# Side-chain changes in a nanobody against a Pseudomonas ABM domain-containing protein

The target is an ABM domain-containing protein from Pseudomonas.

Target sequence: MLMQTHITVLDAPPGRCEELGGYLRDLLEPVRGLEGCVAFELHRDRQRWQLLGSWRSNADLDRYFHAPLLQEVLDSAWRSGAIQHLESRAA

Starting nanobody, numbered sequentially rather than by an antibody scheme: EVQLVESGGGLVQPGGSLRLSCAASGFTFSFRVMSWVRQAPGKGLEWIGRINPIGTTKYNPSLQSLVTISRDNSKNTLYLQMNSLRAEDTATYYCARGASENIPDLDYWGQGTTVTVSS

Predicted structure:
């Protein structure tokens, strides 16, 4: 059984790291409740946030990318200017 | 403001190849599923395929052997590679945001780029 790991790295503009963190924390409980979510964690490295997800299958990970809450939270953070940089990759 | 701008269309001979590009801005491109759609003159819209943030693709089975979708998240760019083109592939090609094979569910569209395959 091969889990699918996905990492999202986000940077906020200077002085807005905690504001970005507030948006990201709102994802934790809902995403952990999605089918196939093995783990979903938010980590901070200095001024950078990382969302680390482990998924039971590619289909479960694909479903996460379509989740309306995920889209709404990221869109809101983007529109507010809280995201300066965002990367998305498999781990 | 979400913008999608296609480029790379033009006149190509039958049997030829062409790569279309879609430049995206105004949203978190690297985290969104993207689709390609085409419309031949006088015909309806035809969904070509989609690609998720980590590169996993799904294609319209009737087009699967002719097309490859890819993306470069660092450049906010979506690509469509087309090979072995025929006159029936003459169409306007659109990039769109969303994963849905149900075309009305795609929420933002580019202006399209026209490909003409002429013998």

All structures and changes in binding described here are computed predictions, not laboratory measurements.

## 1. R32E

For the binder carrying R32E, predicted association with the target is disfavored relative to the starting design, which remains the running best. Arg32, in the binder's CDR1 loop, hydrogen-bonds to and rests against target Gln71, and forms a salt bridge with target Asp75. The mutant cannot be placed reliably, plausibly because glutamate turns attraction to Asp75 into repulsion.

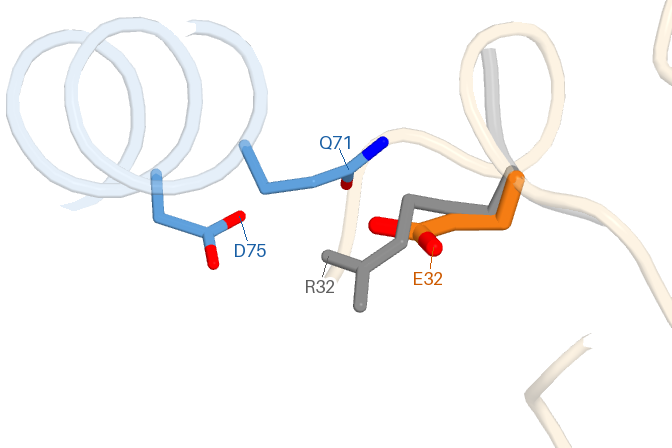
R32E laid onto the earlier design's pose, with the old side chain gray, the new one orange, and target Gln71 and Asp75 blue. Here and below, any dashes link polar atoms that lie close in one sampled model; a bond that most other predictions lack is treated as absent in the text.

## 2. N52M

The interaction made by the N52M mutant is predicted to lose strength against the running best. Asn52, in CDR2, hydrogen-bonds to target Asp62 while lying against target Phe65. Methionine's side chain cannot donate that bond, a likely reason why no dependable binding pose emerges.

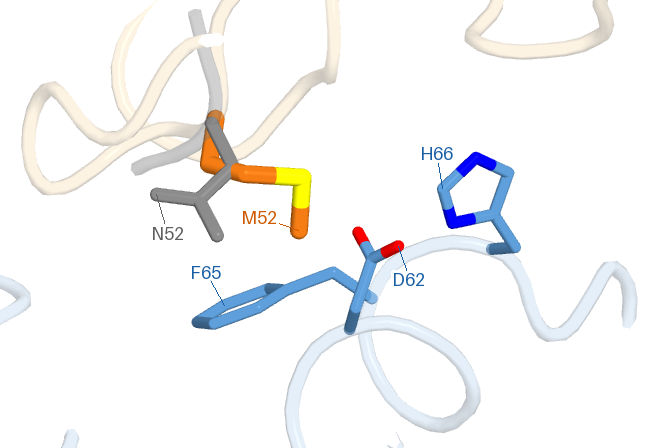
N52M beside target Asp62, Phe65 and His66.

## 3. N52I

If the binder acquires N52I, the complex is expected to be less stable. Isoleucine is nearer to asparagine in length, yet the pose is again uncertain. A hydrophobic group beside target Phe65 apparently cannot replace the hydrogen bond to Asp62.

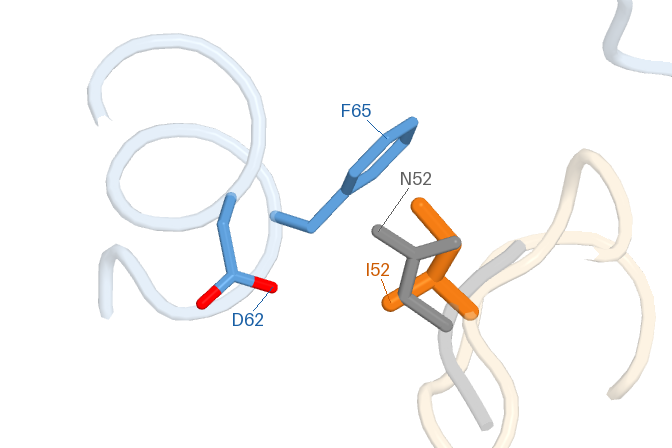
N52I with target Asp62 and Phe65.

## 4. V33I

What V33I does is boost predicted binding, and this mutant becomes the running best. Val33, in CDR1, touches target His66, whereas Ile33 lies against target Asp62 and Phe65. The extra carbon seems to improve the fit to this helix, even though binder Ile54 loses its own contact with Phe65.

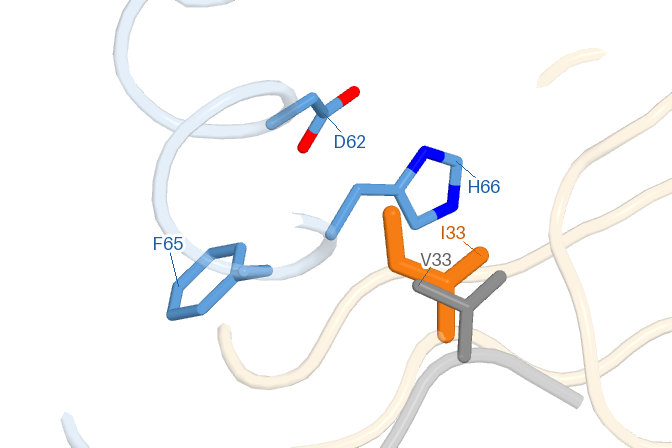
V33I with target Asp62, Phe65 and His66.

## 5. P53S

With P53S, modelled association is strongly disfavored relative to the running best. Pro53, in CDR2, sits against target Phe65, and the serine mutant has no well-defined pose. Proline offers both a nonpolar surface and a restrained backbone, and small, polar serine may fail on either count.

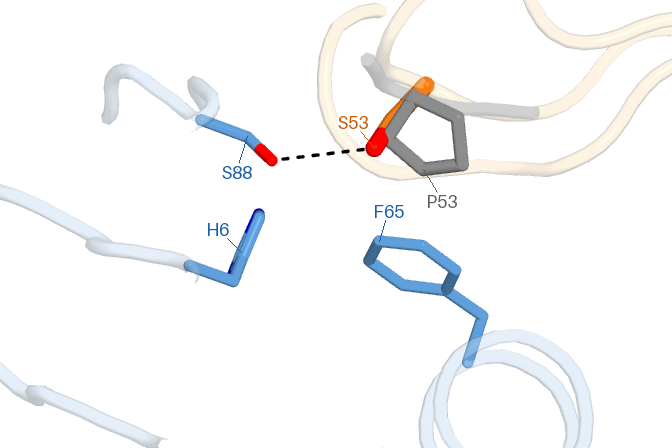
P53S near target His6, Phe65 and Ser88.

## 6. R50I

The R50I mutant's interaction is predicted to lose much of the running best's strength. Arg50, in CDR2, forms a salt bridge with target Asp62. Isoleucine has neither the charge nor the reach for this, which may explain why the mutant's placement is unreliable.

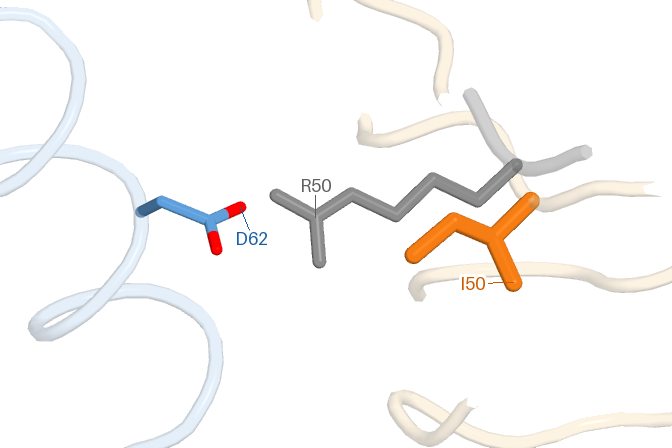
R50I with target Asp62.

## 7. P53R

Assuming the binder acquires P53R, the computed complex is far less stable. A long, charged side chain replaces the compact ring against target Phe65, and no trustworthy pose results. Crowding and a looser loop are both possible causes.

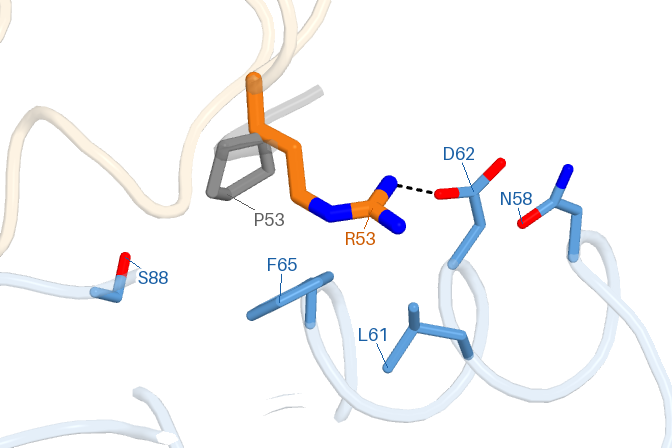
P53R among target Asn58, Leu61, Asp62, Phe65 and Ser88.

## 8. P53F

The effect of P53F is to reduce predicted binding sharply. Phenylalanine could in principle stack on target Phe65, proline's partner, but the mutant finds no convincing arrangement. Nonpolar character alone appears insufficient here.

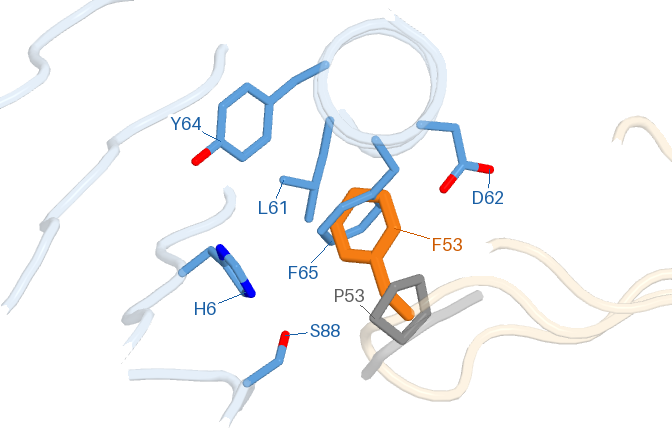
P53F laid onto the earlier design's pose, with target His6, Leu61, Asp62, Tyr64, Phe65 and Ser88.

## 9. N52Y

For the binder carrying N52Y, predicted association is heavily disfavored relative to the running best, and the pose is unresolved. Tyrosine can donate a hydrogen bond, but from the far end of a large ring. It probably cannot fit where asparagine meets target Asp62 and Phe65.

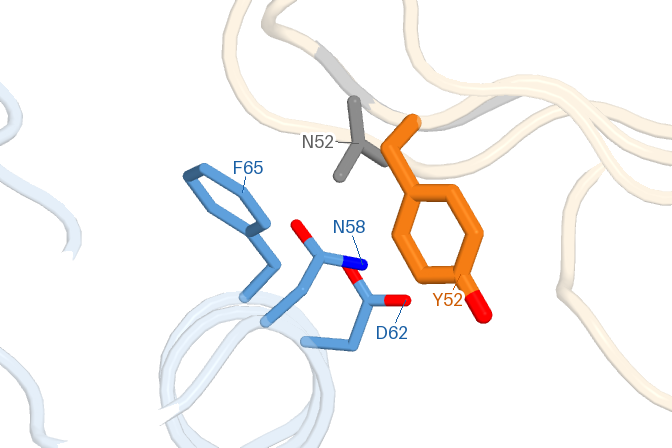
N52Y laid onto the earlier design's pose, with target Asn58, Asp62 and Phe65.

## 10. I33W

The modelled interaction of the I33W mutant is far weaker than that of the running best. Binder Ile33 fits against target Asp62 and Phe65, whereas the tryptophan mutant cannot be positioned with confidence. The space that accepts one carbon more than valine seems too small for an indole.

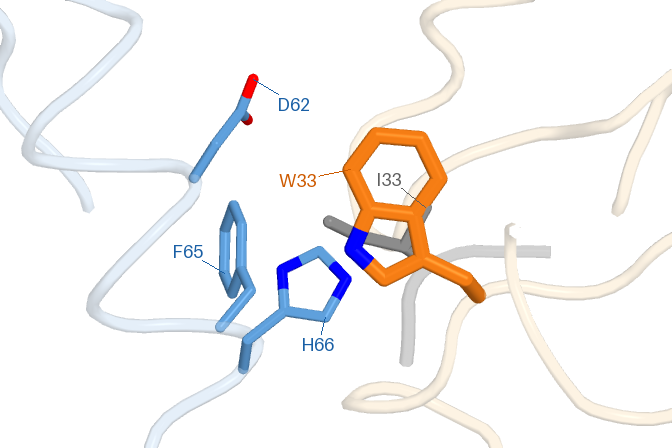
I33W beside target Asp62, Phe65 and His66.

## 11. T28L

If the binder acquires T28L, the complex is expected to be more stable, and the change joins V33I in the running best. Thr28, in CDR1, leans on target Trp78. Leucine keeps that contact and also reaches target Leu74 and Leu86, presumably covering this hydrophobic patch better than a short, partly polar side chain can.

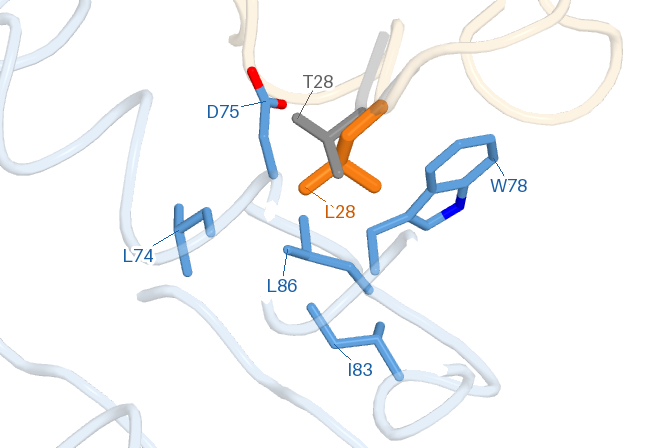
T28L among target Leu74, Asp75, Trp78, Ile83 and Leu86.

## 12. L28A

What L28A does is reduce predicted binding. Alanine still touches target Trp78 but falls short of Leu74 and Leu86. This supports the inference that leucine helps through its reach, beyond simply removing threonine's hydroxyl.

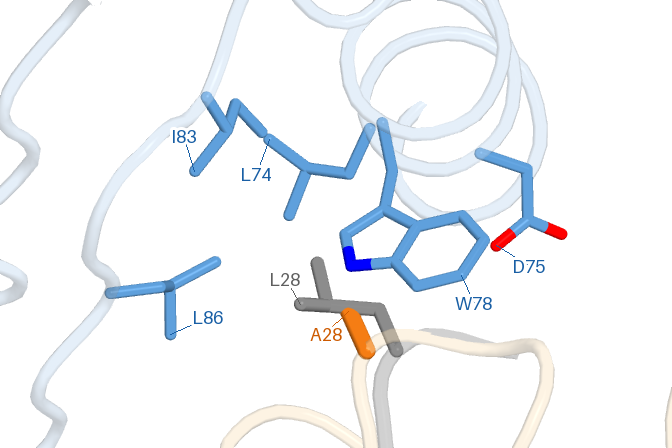
L28A among target Leu74, Asp75, Trp78, Ile83 and Leu86.

## 13. R32H

With R32H, computed association is strongly disfavored relative to the running best. Histidine keeps arginine's contact with target Gln71 and hydrogen-bonds to both Gln71 and Asp75, but the salt bridge to Asp75 is gone. Since histidine is mostly uncharged at neutral pH, this result and R32E together suggest a need for positive charge.

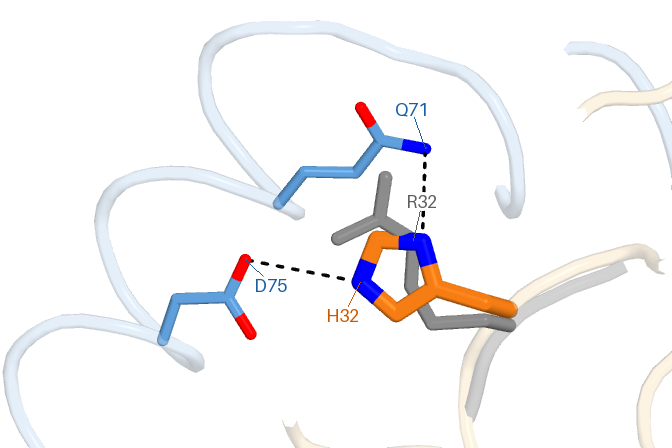
R32H with target Gln71 and Asp75.

## 14. G26A

The G26A mutant's predicted interaction keeps about the strength of the running best, and the change is not carried forward. Gly26, in CDR1, only grazes target Trp78 and Arg79, and alanine merely brushes Trp78. A methyl group at this edge of the interface seems to matter little.

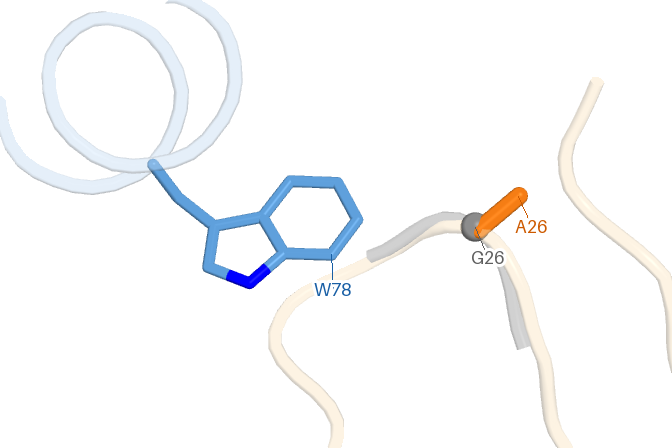
G26A near target Trp78.

## 15. I33K

Should the binder acquire I33K, the modelled complex is less stable. Lysine stays against target Asp62, adding a salt bridge to its side chain and a hydrogen bond to its backbone, but gives up target Phe65. Binder Ile54 meanwhile regains Phe65 and loses target Arg89. The new polar bonds apparently do not repay the loss of isoleucine's nonpolar fit.

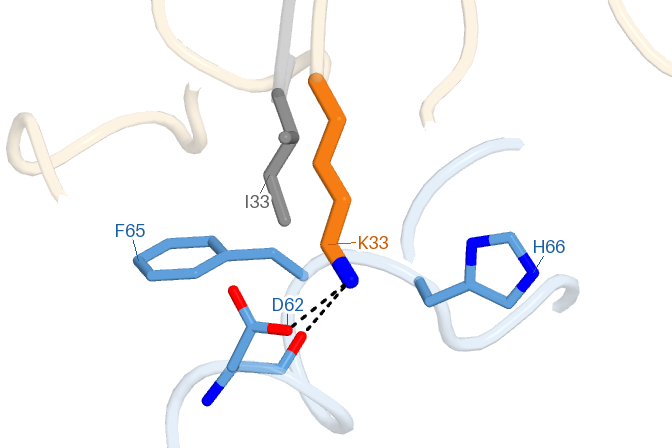
I33K with target Asp62, Phe65 and His66.

## 16. R50N

The effect of R50N is to lower predicted binding. Asparagine makes no persistent contact with the target, whereas arginine pairs with target Asp62. Polarity without length or charge seems inadequate.

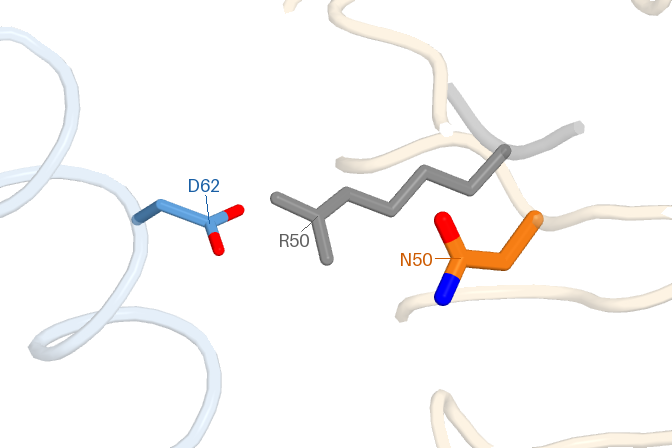
R50N with target Asp62.

## 17. R50L

For the binder carrying R50L, predicted association is greatly disfavored relative to the running best. Leucine likewise loses the salt bridge to target Asp62 and finds no lasting partner. Both nonpolar replacements cost more than asparagine does, hinting that these surroundings also prefer a polar group.

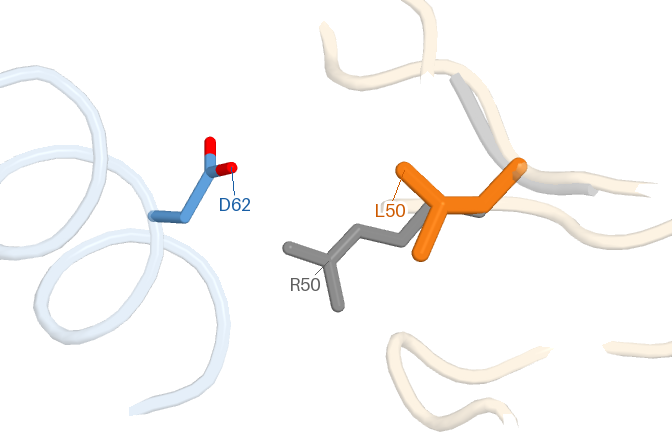
R50L with target Asp62.

## 18. F31Y

The interaction made by the F31Y mutant is predicted to gain strength, and it becomes the running best. Phe31, in CDR1, nestles among target His6, Thr8, Tyr64, Phe65, Leu70, Leu74 and Leu86. Tyrosine retains all these neighbors, also touches target Ser88, and hydrogen-bonds to Thr8 and Tyr64. Its hydroxyl probably satisfies polar groups in the pocket without sacrificing the ring's fit.

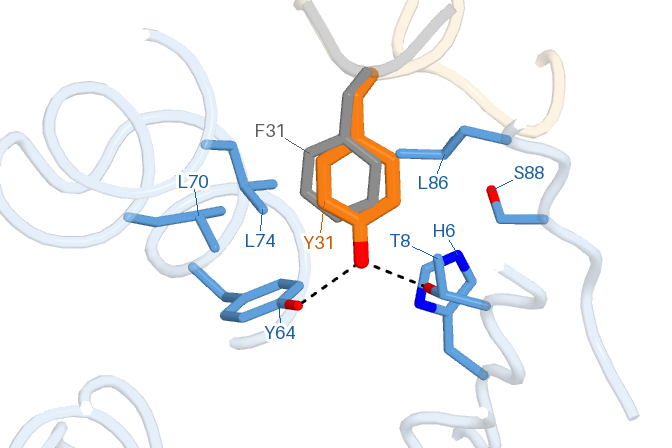
F31Y among target His6, Thr8, Tyr64, Leu70, Leu74, Leu86 and Ser88.

## 19. P53I

Assuming the binder acquires P53I, the complex is expected to be far less stable. Isoleucine still meets target Phe65, but neighboring contacts shift. Binder Tyr31 loses its packing against target Tyr64 and Phe65, binder Ile33 trades target Asp62 for His66, and binder Ile54 picks up Phe65. Proline's shape may therefore help seat CDR1 as well as CDR2, consistent with the large cost of every replacement tried.

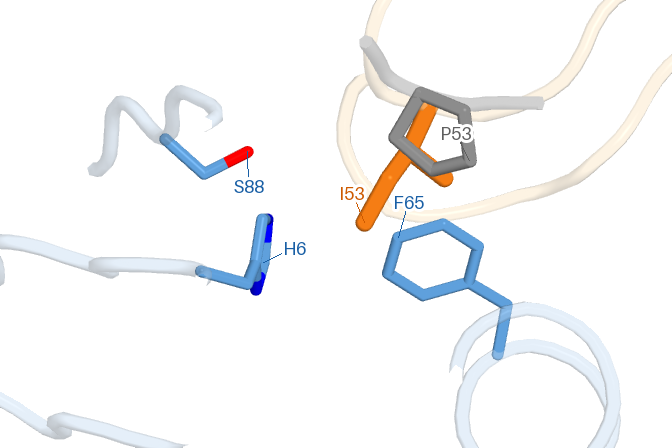
P53I near target His6, Phe65 and Ser88.

## The overall best and what the target wants

The best design carries T28L/F31Y/V33I. It has a confidently modelled interface and is predicted to bind far better than the start.

Its sequence is: EVQLVESGGGLVQPGGSLRLSCAASGFLFSYRIMSWVRQAPGKGLEWIGRINPIGTTKYNPSLQSLVTISRDNSKNTLYLQMNSLRAEDTATYYCARGASENIPDLDYWGQGTTVTVSS

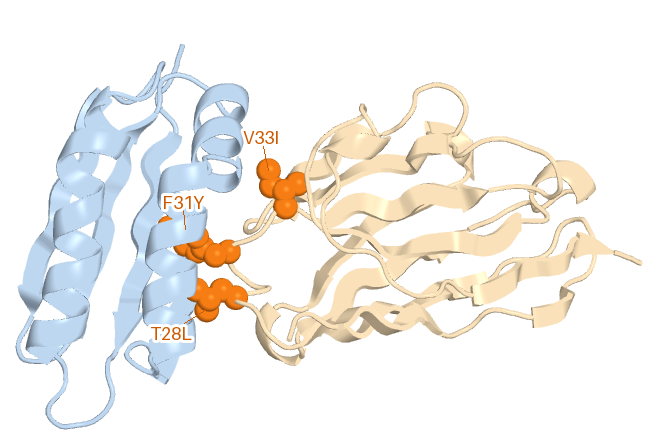
The whole final complex, with the target pale blue, the binder pale orange and the T28L/F31Y/V33I side chains as orange spheres.

The predictions favor an interface carried by CDR1 and CDR2. In CDR1, they prefer leucine at position 28, long enough to span target Trp78 and Leu86, and tyrosine at 31, filling the pocket while hydrogen-bonding to target Thr8 and Tyr64. Position 33 does best with a medium-sized nonpolar side chain, isoleucine, against target Asp62 and Phe65.

Around these contacts, the favored binder keeps Arg32 and Arg50 for salt bridges to target Asp75 and Asp62, respectively. It also keeps Asn52 as a compact hydrogen-bond donor to Asp62 and Pro53 as a rigid ring against Phe65. Binder Ile54 rests on target Arg89 and Ala90, though no mutant tests it.

The predictions argue against neutralizing either arginine, reversing the charge at 32, replacing Pro53, shortening Leu28, placing hydrophobic or bulky groups at 52, or putting tryptophan or lysine at 33. They favor modest additions that extend a fit already present, and reward new hydrogen bonds where the existing packing and salt bridges survive.